# Mutating an antibody Fv against endoribonuclease L-PSP

The target is bacterial endoribonuclease L-PSP: MTIQYFGQTPRLSEATVANGFVFLAGMVPENTEAGATEQTRNVLEQIDHWLAQCGSDKNHILEATIFLPDLADYDAVNIAWDAWVNPQRAPARACVEAKLAKQEWKVEIKVSAVQIQK

Starting Fv (numbered sequentially along each chain, with H: for heavy, L: for light and no prefix for target residues): VH: EVQLQQSGPGLVKPSQTLSLTCAISGDSVTSFSSAWNWIRQSPSRGLEWLGRTLYFGRWINDYAVSVKSRITINPDTSKNQFSLQLNSVTPEDTAVYYCARENHDSDDRRHRQLLDVWGQGTMVTVSS VL: QAVVTQPASVSGSPGQSITISCTGTSSDGGYIYYVSWYQQHPGKAPKLIIYEVSKRPSGISYRFSGSKSGNTASLTISGLQAEDEANYYCSSTMSFISFGGGTKVTVL

Folding the sequences together gives this model.
Amino acid sequence: MTIQYFGQTPRLSEATVANGFVFLAGMVPENTEAGATEQTRNVLEQIDHWLAQCGSDKNHILEATIFLPDLADYDAVNIAWDAWVNPQRAPARACVEAKLAKQEWKVEIKVSAVQIQK
Amino acid sequence: EVQLQQSGPGLVKPSQTLSLTCAISGDSVTSFSSAWNWIRQSPSRGLEWLGRTLYFGRWINDYAVSVKSRITINPDTSKNQFSLQLNSVTPEDTAVYYCARENHDSDDRRHRQLLDVWGQGTMVTVSS
Amino acid sequence: QAVVTQPASVSGSPGQSITISCTGTSSDGGYIYYVSWYQQHPGKAPKLIIYEVSKRPSGISYRFSGSKSGNTASLTISGLQAEDEANYYCSSTMSFISFGGGTKVTVL
């Protein structure tokens, strides 16, 4: 068994892959001055990017956990999520309130996936 | 105030080794929050990242694919410096070489390569 | 590995606003990540002016602002001044930093 590392830094990797399973780091917004909907779109773009680098895509996500510091943003987060998700292949999702490592982050999303079989 | 001072020869013959040194003041080469980079600039390639060294419990080196077979970056903790060695140079290696500090914030996954302090630059000509 | 492109030059009159674009190539969908901007006057080293798309380091004028939409980041210089005449480089970090070709700003 070999672990592959993507976007590797000393403290974390953006993704890891082993035995056909993909695990992403918790993705956080770059556009921290934007509202929750636009921050979520940015996070979902990052997820699409790192899944693609790992030979996967949003249709092969197994599990998604959405963390948000303020449940008042739940509907705003779902505006972006519902536009992005394939409803025939929605992941096993949790959405929970949690204080995040930086105050300006309105959302963090952590996913796992399987690689696309070829 | 953090400052980077470069030194090294400005003329190198083809096939030889380019060697430069970057002295650090106001920070430590072993600083947990910093990484130490080399960048070069030429009219034909613009700004080009070459590599970095950083301390995170051990020394970690990362090199650009384009130079990975020829480059070495070494820290020197006793002199608070880091060096660049580029082997087997050709005229295409003619450039201004810069050292730069990469600043790490408290969230490493957000901080990739923020190059906030630069050396003065060293023009290196590769010519016979 | 993201390759970014910039216009070769942009000009504006004193007091106006100008915008410099930074666009990812299509090799990996054109995605650009953790965009930074550097200012370089002739004979000088580059100086960081924007990081993480829109953040300014301490000591950088509020006249400099950054944004990103899709695969394009923008640097805006408002209240253009003579000292803003310089070359401006964007960068994107995927695995490691990648610089754009630079944009010469001319103040008319």

All structures and binding effects here are computed estimates that have not been tested experimentally.

## Step 1: H:Arg110→Pro + L:Tyr31→Arg

This pair ranks lower than the starting design, which remains the template. In CDR-H3, position 110 trades Val28 for Thr9. In CDR-L1, L:Tyr31 hydrogen-bonds to Glu30 and lies against the helical residues Glu45, Gln46 and His49. Arginine exchanges that broad contact for an Asp48 salt bridge, apparently a poor trade.

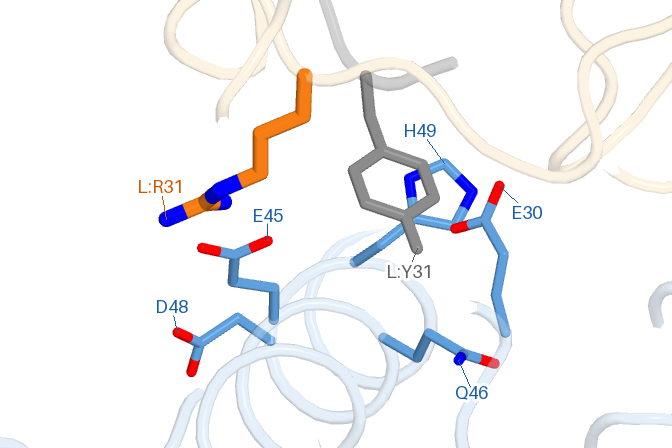
L:Tyr31→Arg near Glu30, Glu45, Gln46, Asp48 and His49, with the old side chain gray, the new one orange and target residues blue. Here and below, any dashes link polar atoms that lie close in one sampled model; some don't hold up in repeat predictions, and the text doesn't count them.

## Step 2: H:Phe56→Tyr + L:Tyr34→Ser

Predicted affinity decreases sharply, so neither mutation is kept. H:Phe56 in CDR-H2 rests on Pro10 and Arg11, while L:Tyr34 in CDR-L1 touches Glu30 and makes a backbone hydrogen bond with it. The variant cannot be placed reliably, leaving the cause unclear.

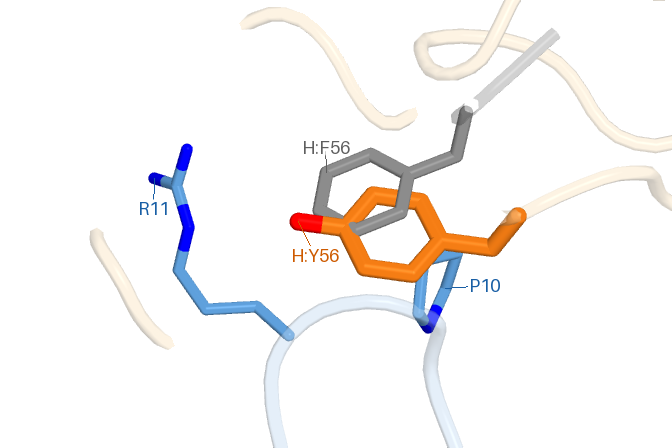
H:Phe56→Tyr with Pro10 and Arg11.

## Step 3: L:Tyr31→Arg + L:Ser54→Thr

These mutations are expected to hurt and are dropped. L:Ser54 in CDR-L2 only grazes Glu33, so removing the tyrosine from the helix seems the likelier problem, though the modeled pose is too uncertain to tell.

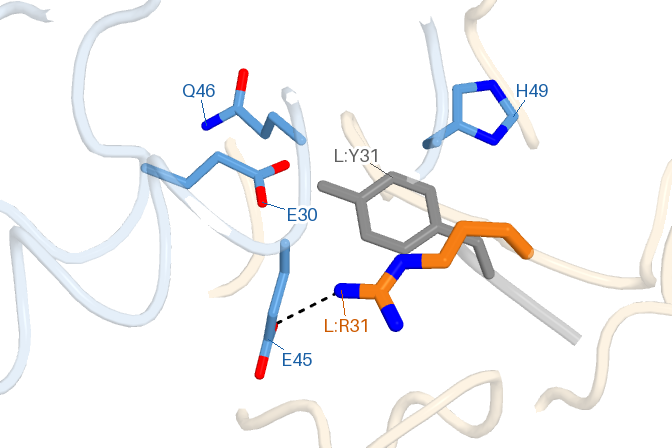
L:Tyr31→Arg with Glu30, Glu45, Gln46 and His49.

## Step 4: H:Phe56→Ser + L:Glu52→Ala

The variant ranks lower, and the template stands. Serine still touches Pro10 but loses Arg11, probably for lack of a broad ring. Alanine removes a marginal Glu30 contact from CDR-L2. L:Tyr31 also lets go of Glu30, Gln46 and His49.

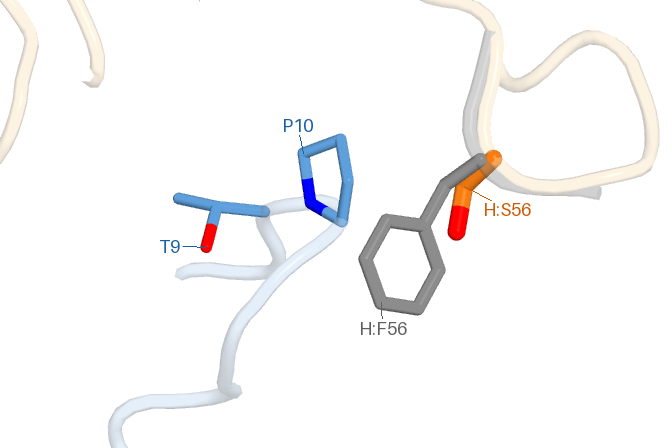
H:Phe56→Ser near Thr9 and Pro10, with the old binder overlaid on the new pose.

## Step 5: H:Arg109→Trp + L:Tyr34→Met

Predicted affinity increases, making this the new template. H:Arg109 in CDR-H3 touched Leu12, hydrogen-bonded to the Gly26 backbone and formed a salt bridge with Glu108. Tryptophan instead covers Thr9, Pro10 and Arg11, a plausible fit because aromatic rings sit well against proline and arginine. Methionine preserves the Glu30 contacts, whose backbone hydrogen bond needs no particular side chain. L:Tyr31 loses its own bond to Glu30.

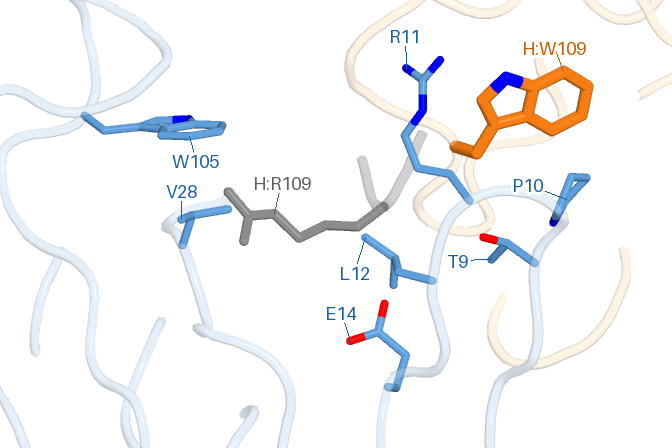
H:Arg109→Trp with Thr9, Pro10, Arg11, Leu12 and Glu14.

## Step 6: H:Ser106→Asp + L:Val53→Thr

This combination ranks much higher and becomes the template. H:Ser106 in CDR-H3 had no stable partner by this point, whereas aspartate nestles against Lys102 with a salt bridge and a backbone hydrogen bond. In CDR-L2, threonine keeps valine's shape and Glu30 contact while adding a hydrogen bond to that residue. H:Asp108 also settles against Arg11 and Leu12. Either mutation could account for the gain.

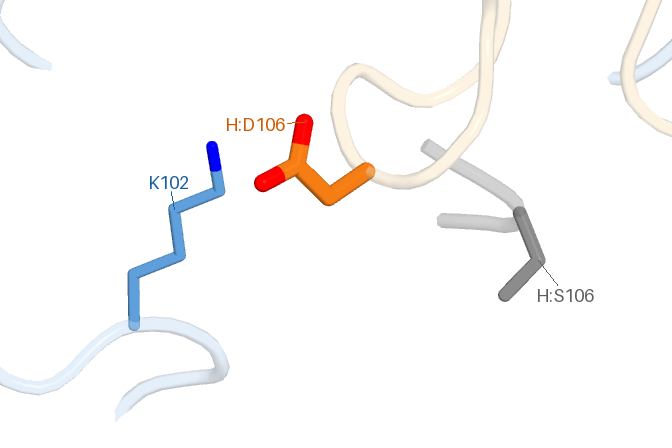
H:Ser106→Asp beside Lys102, with the old binder overlaid on the new pose.

## Step 7: H:Asp106→Ser + L:Tyr31→Gln

The pair is predicted to be very harmful and is discarded. Serine only brushes Lys102 and has no charge to pair with it. Glutamine gives up the ring's contact with Gln46 and His49, just skimming the helix. The Fv shifts, and H:Asp108 loses its close fit against Arg11 and Leu12.

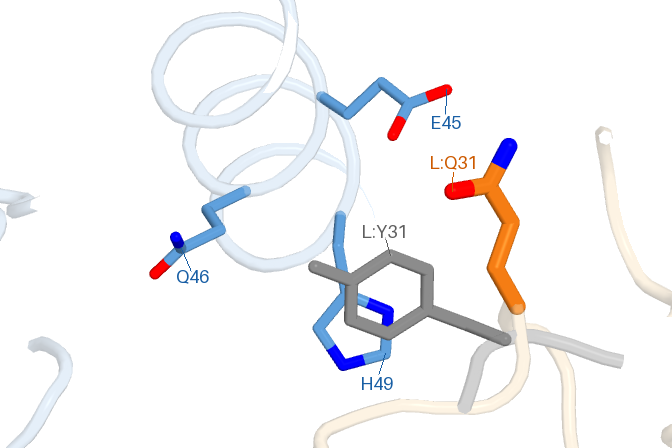
L:Tyr31→Gln with Glu45, Gln46 and His49.

## Step 8: H:Arg110→Phe + L:Tyr33→His

This design ranks far below the template, which stays. H:Arg110 now lies along Leu12, forms a salt bridge with Glu14 and hydrogen-bonds to the Gly26 backbone. Phenylalanine cannot supply those polar interactions. L:Tyr33 in CDR-L1 touches Glu30 and hydrogen-bonds to Gln46, but without a dependable pose, histidine's effect is unknown.

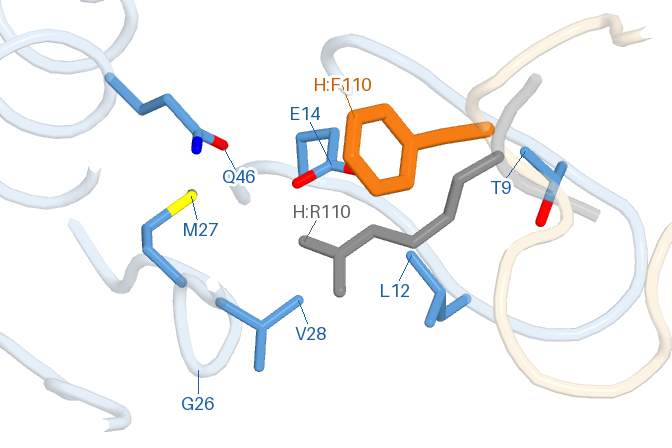
H:Arg110→Phe with Leu12, Glu14, Gly26 and Val28.

## Step 9: H:Phe56→Ile + L:Tyr31→Arg

A large decrease in predicted affinity rules these out. Isoleucine touches Thr9 and Pro10 but misses Arg11, and arginine leaves Gln46 and His49 to pair with Glu45. The binder moves, breaking the salt bridge between H:Asp106 and Lys102. Hydrophobicity alone may not be enough at H:56.

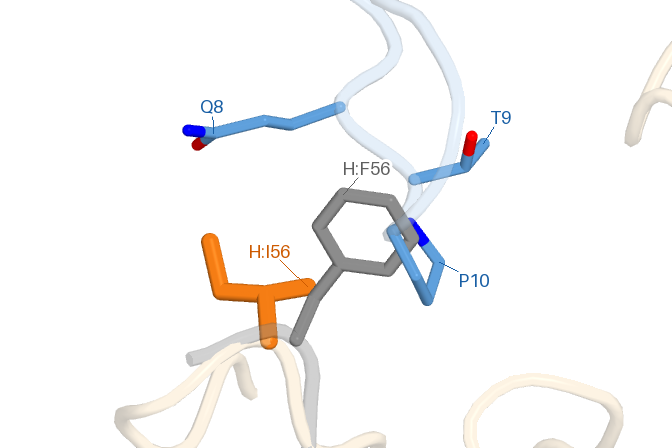
H:Phe56→Ile near Gln8, Thr9 and Pro10, with the old binder overlaid on the new pose.

## Step 10: H:Asp108→Asn + H:Arg110→Pro

These CDR-H3 mutations are expected to hurt badly, so the template is retained. Neutral asparagine loses the aspartate's Arg11 salt bridge and lies against Trp105. Proline touches Thr9, Leu12 and Glu14 but cannot donate hydrogen bonds. In the altered pose, H:Asp106 also releases Lys102.

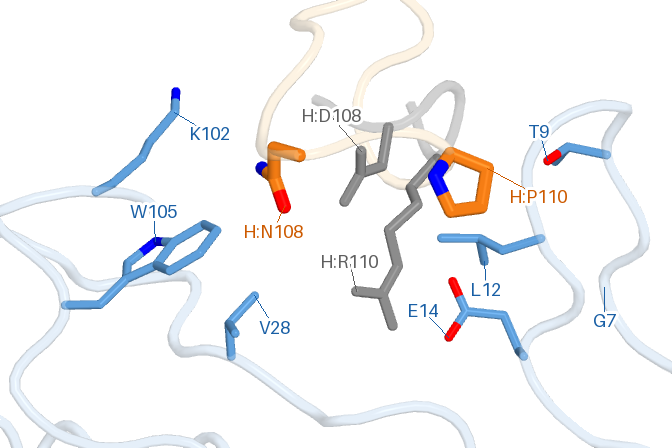
H:Arg110→Pro + H:Asp108→Asn with Leu12, Glu14, Lys102 and Trp105.

## Step 11: H:Asp106→Ser + H:Arg110→His

The result ranks much lower and is set aside. Histidine is a reasonable mimic, touching Leu12 and hydrogen-bonding to Glu14 and the Gly26 backbone, but it forms no salt bridge. Serine fails to hold Lys102. Together, the losses suggest that charge matters here beyond hydrogen bonding.

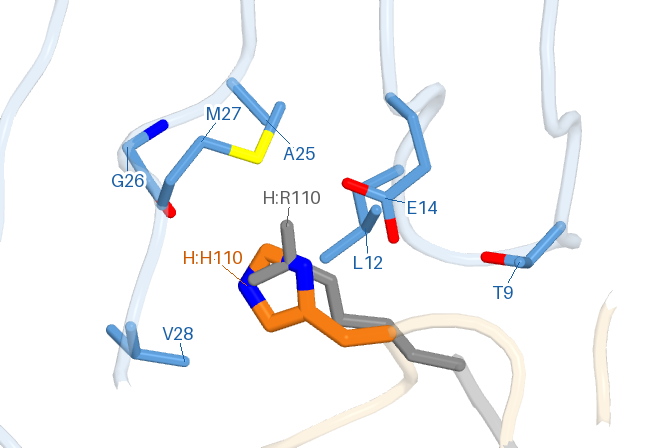
H:Arg110→His with Leu12, Glu14, Gly26 and Val28.

## Step 12: H:Asp108→Asn + H:Arg110→Tyr

Predicted affinity falls steeply, leaving the template unchanged. Tyrosine leans on Leu12 and Val28 without bonding to Glu14 or Gly26. Asparagine makes only glancing contacts, and H:Asp106 loosens from Lys102. Nonpolar contact seems unable to replace the lost charge pairs.

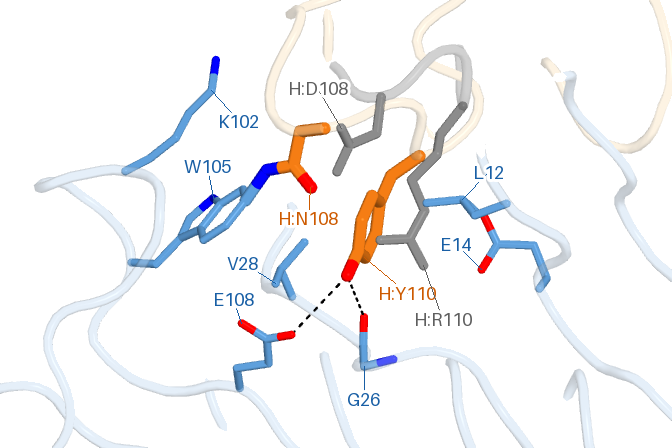
H:Arg110→Tyr + H:Asp108→Asn with Leu12, Glu14, Val28, Lys102 and Trp105.

## Step 13: H:Asp108→Gly + H:Arg110→Ala

Both are dropped, as the variant ranks far lower. Glycine and alanine hardly reach Trp105 and Glu14, respectively, and neither can form a salt bridge. The pose changes and H:Asp106 comes off Lys102, suggesting that these CDR-H3 residues help position one another.

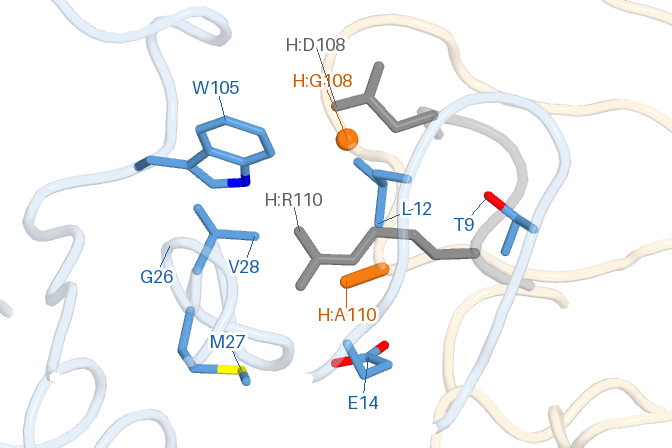
H:Arg110→Ala + H:Asp108→Gly with Leu12, Glu14, Gly26 and Trp105.

## Step 14: L:Tyr31→Gly + L:Lys55→Arg

This change is predicted to be strongly harmful and is not adopted. Glycine leaves no side chain to meet Gln46 and His49. L:Lys55 in CDR-L2 paired with Glu104 despite the nearby positive Lys102. Arginine has the same charge, yet in the shifted complex it loses that bridge and merely grazes Glu30 and Thr32.

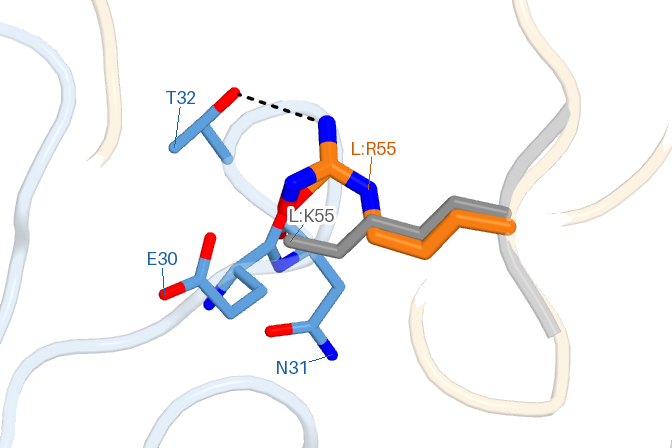
L:Lys55→Arg near Glu30, Asn31 and Thr32, with the old binder overlaid on the new pose.

## Step 15: L:Tyr33→Leu + L:Met94→Leu

The two leucines are expected to help and join the template. L:Leu33 stays against Glu30 and Gln46 without the tyrosine's hydrogen bond, so that bond appears dispensable. In CDR-L3, L:Leu94 keeps methionine's His49 contact and adds Trp50, a natural partner for a branched hydrophobic side chain. L:Tyr31 also regains Glu45.

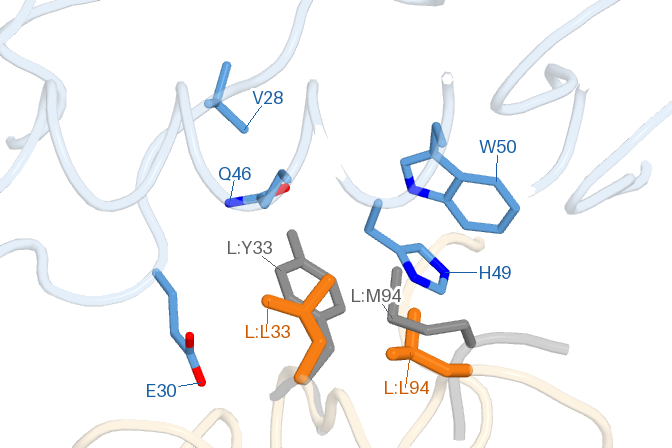
L:Tyr33→Leu + L:Met94→Leu with Glu30, Gln46, His49 and Trp50.

## Step 16: L:Tyr31→Leu + L:Leu94→Arg

This pair ranks far lower, so the template holds. L:Leu31 touches Glu45 and His49 but loses Gln46. Arginine abandons Trp50 and makes only faint contact with His49 and Gln53. Thinner coverage of the helix probably explains the decline.

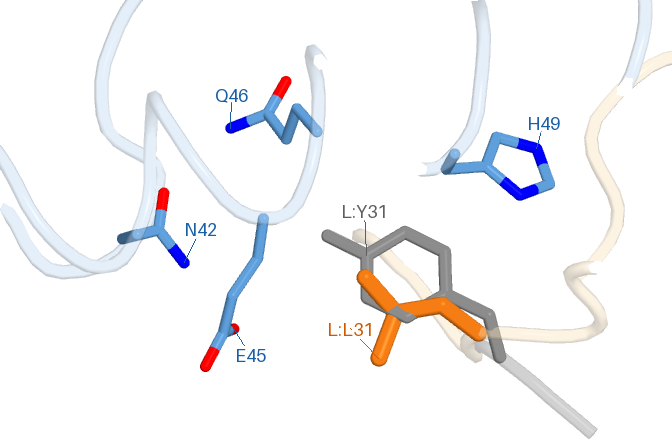
L:Tyr31→Leu with Asn42, Glu45, Gln46 and His49.

## Step 17: H:Asp108→Gly + H:Trp109→His

Predicted affinity decreases greatly, and neither mutation is carried forward. Glycine forfeits the Arg11 salt bridge, while the smaller histidine ring leaves Thr9, Pro10 and Arg11 for Ala101 and Trp105. As the binder repositions, H:Arg110 loses Leu12 and Gly26.

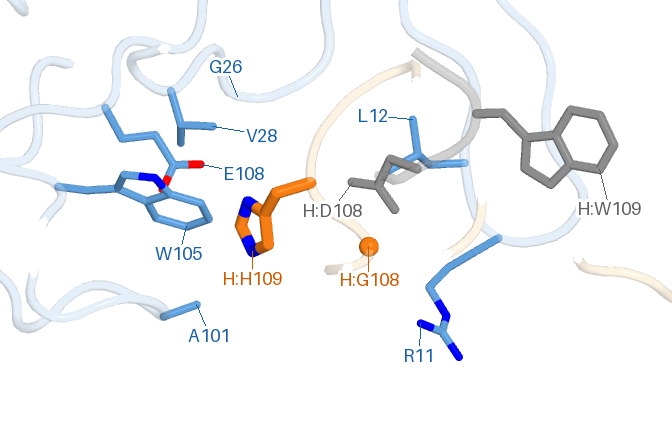
H:Trp109→His + H:Asp108→Gly with Arg11, Leu12, Ala101 and Trp105, the old binder overlaid on the new pose.

## What this target wants from a binder

The best design comes from step 15. It ranks far above the start, has a confidently modeled interface, and carries H:Ser106→Asp + H:Arg109→Trp + L:Tyr33→Leu + L:Tyr34→Met + L:Val53→Thr + L:Met94→Leu.

Final sequence: VH: EVQLQQSGPGLVKPSQTLSLTCAISGDSVTSFSSAWNWIRQSPSRGLEWLGRTLYFGRWINDYAVSVKSRITINPDTSKNQFSLQLNSVTPEDTAVYYCARENHDDDDWRHRQLLDVWGQGTMVTVSS VL: QAVVTQPASVSGSPGQSITISCTGTSSDGGYILMVSWYQQHPGKAPKLIIYETSKRPSGISYRFSGSKSGNTASLTISGLQAEDEANYYCSSTLSFISFGGGTKVTVL

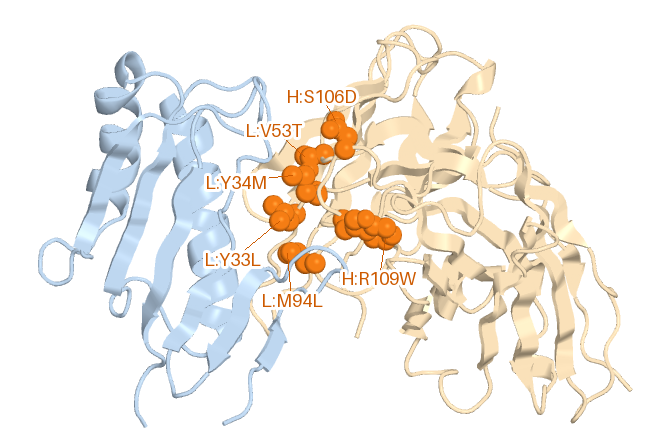
The final complex, with the target pale blue, the binder pale orange and side chains that differ from the start as orange spheres.

Because the mutations came in pairs, preferences at individual positions are inferences. In CDR-H3, the predictions favor matched charges: H:Asp106 for Lys102, H:Asp108 for Arg11, and H:Arg110 for Glu14 and the Gly26 backbone. Over the Pro10 loop they favor the broad rings of H:Phe56 and H:Trp109.

On the light chain, they favor L:Tyr31 across Glu45, Gln46 and His49, flanked by leucines at L:33 and L:94. Glu30 is held by L:Thr53, the L:Met34 backbone and the framework residue L:Lys68, while L:Lys55 pairs with Glu104.

They argue against neutralizing those CDR-H3 charges or replacing H:Phe56 or L:Tyr31, even when the replacement offers a new salt bridge.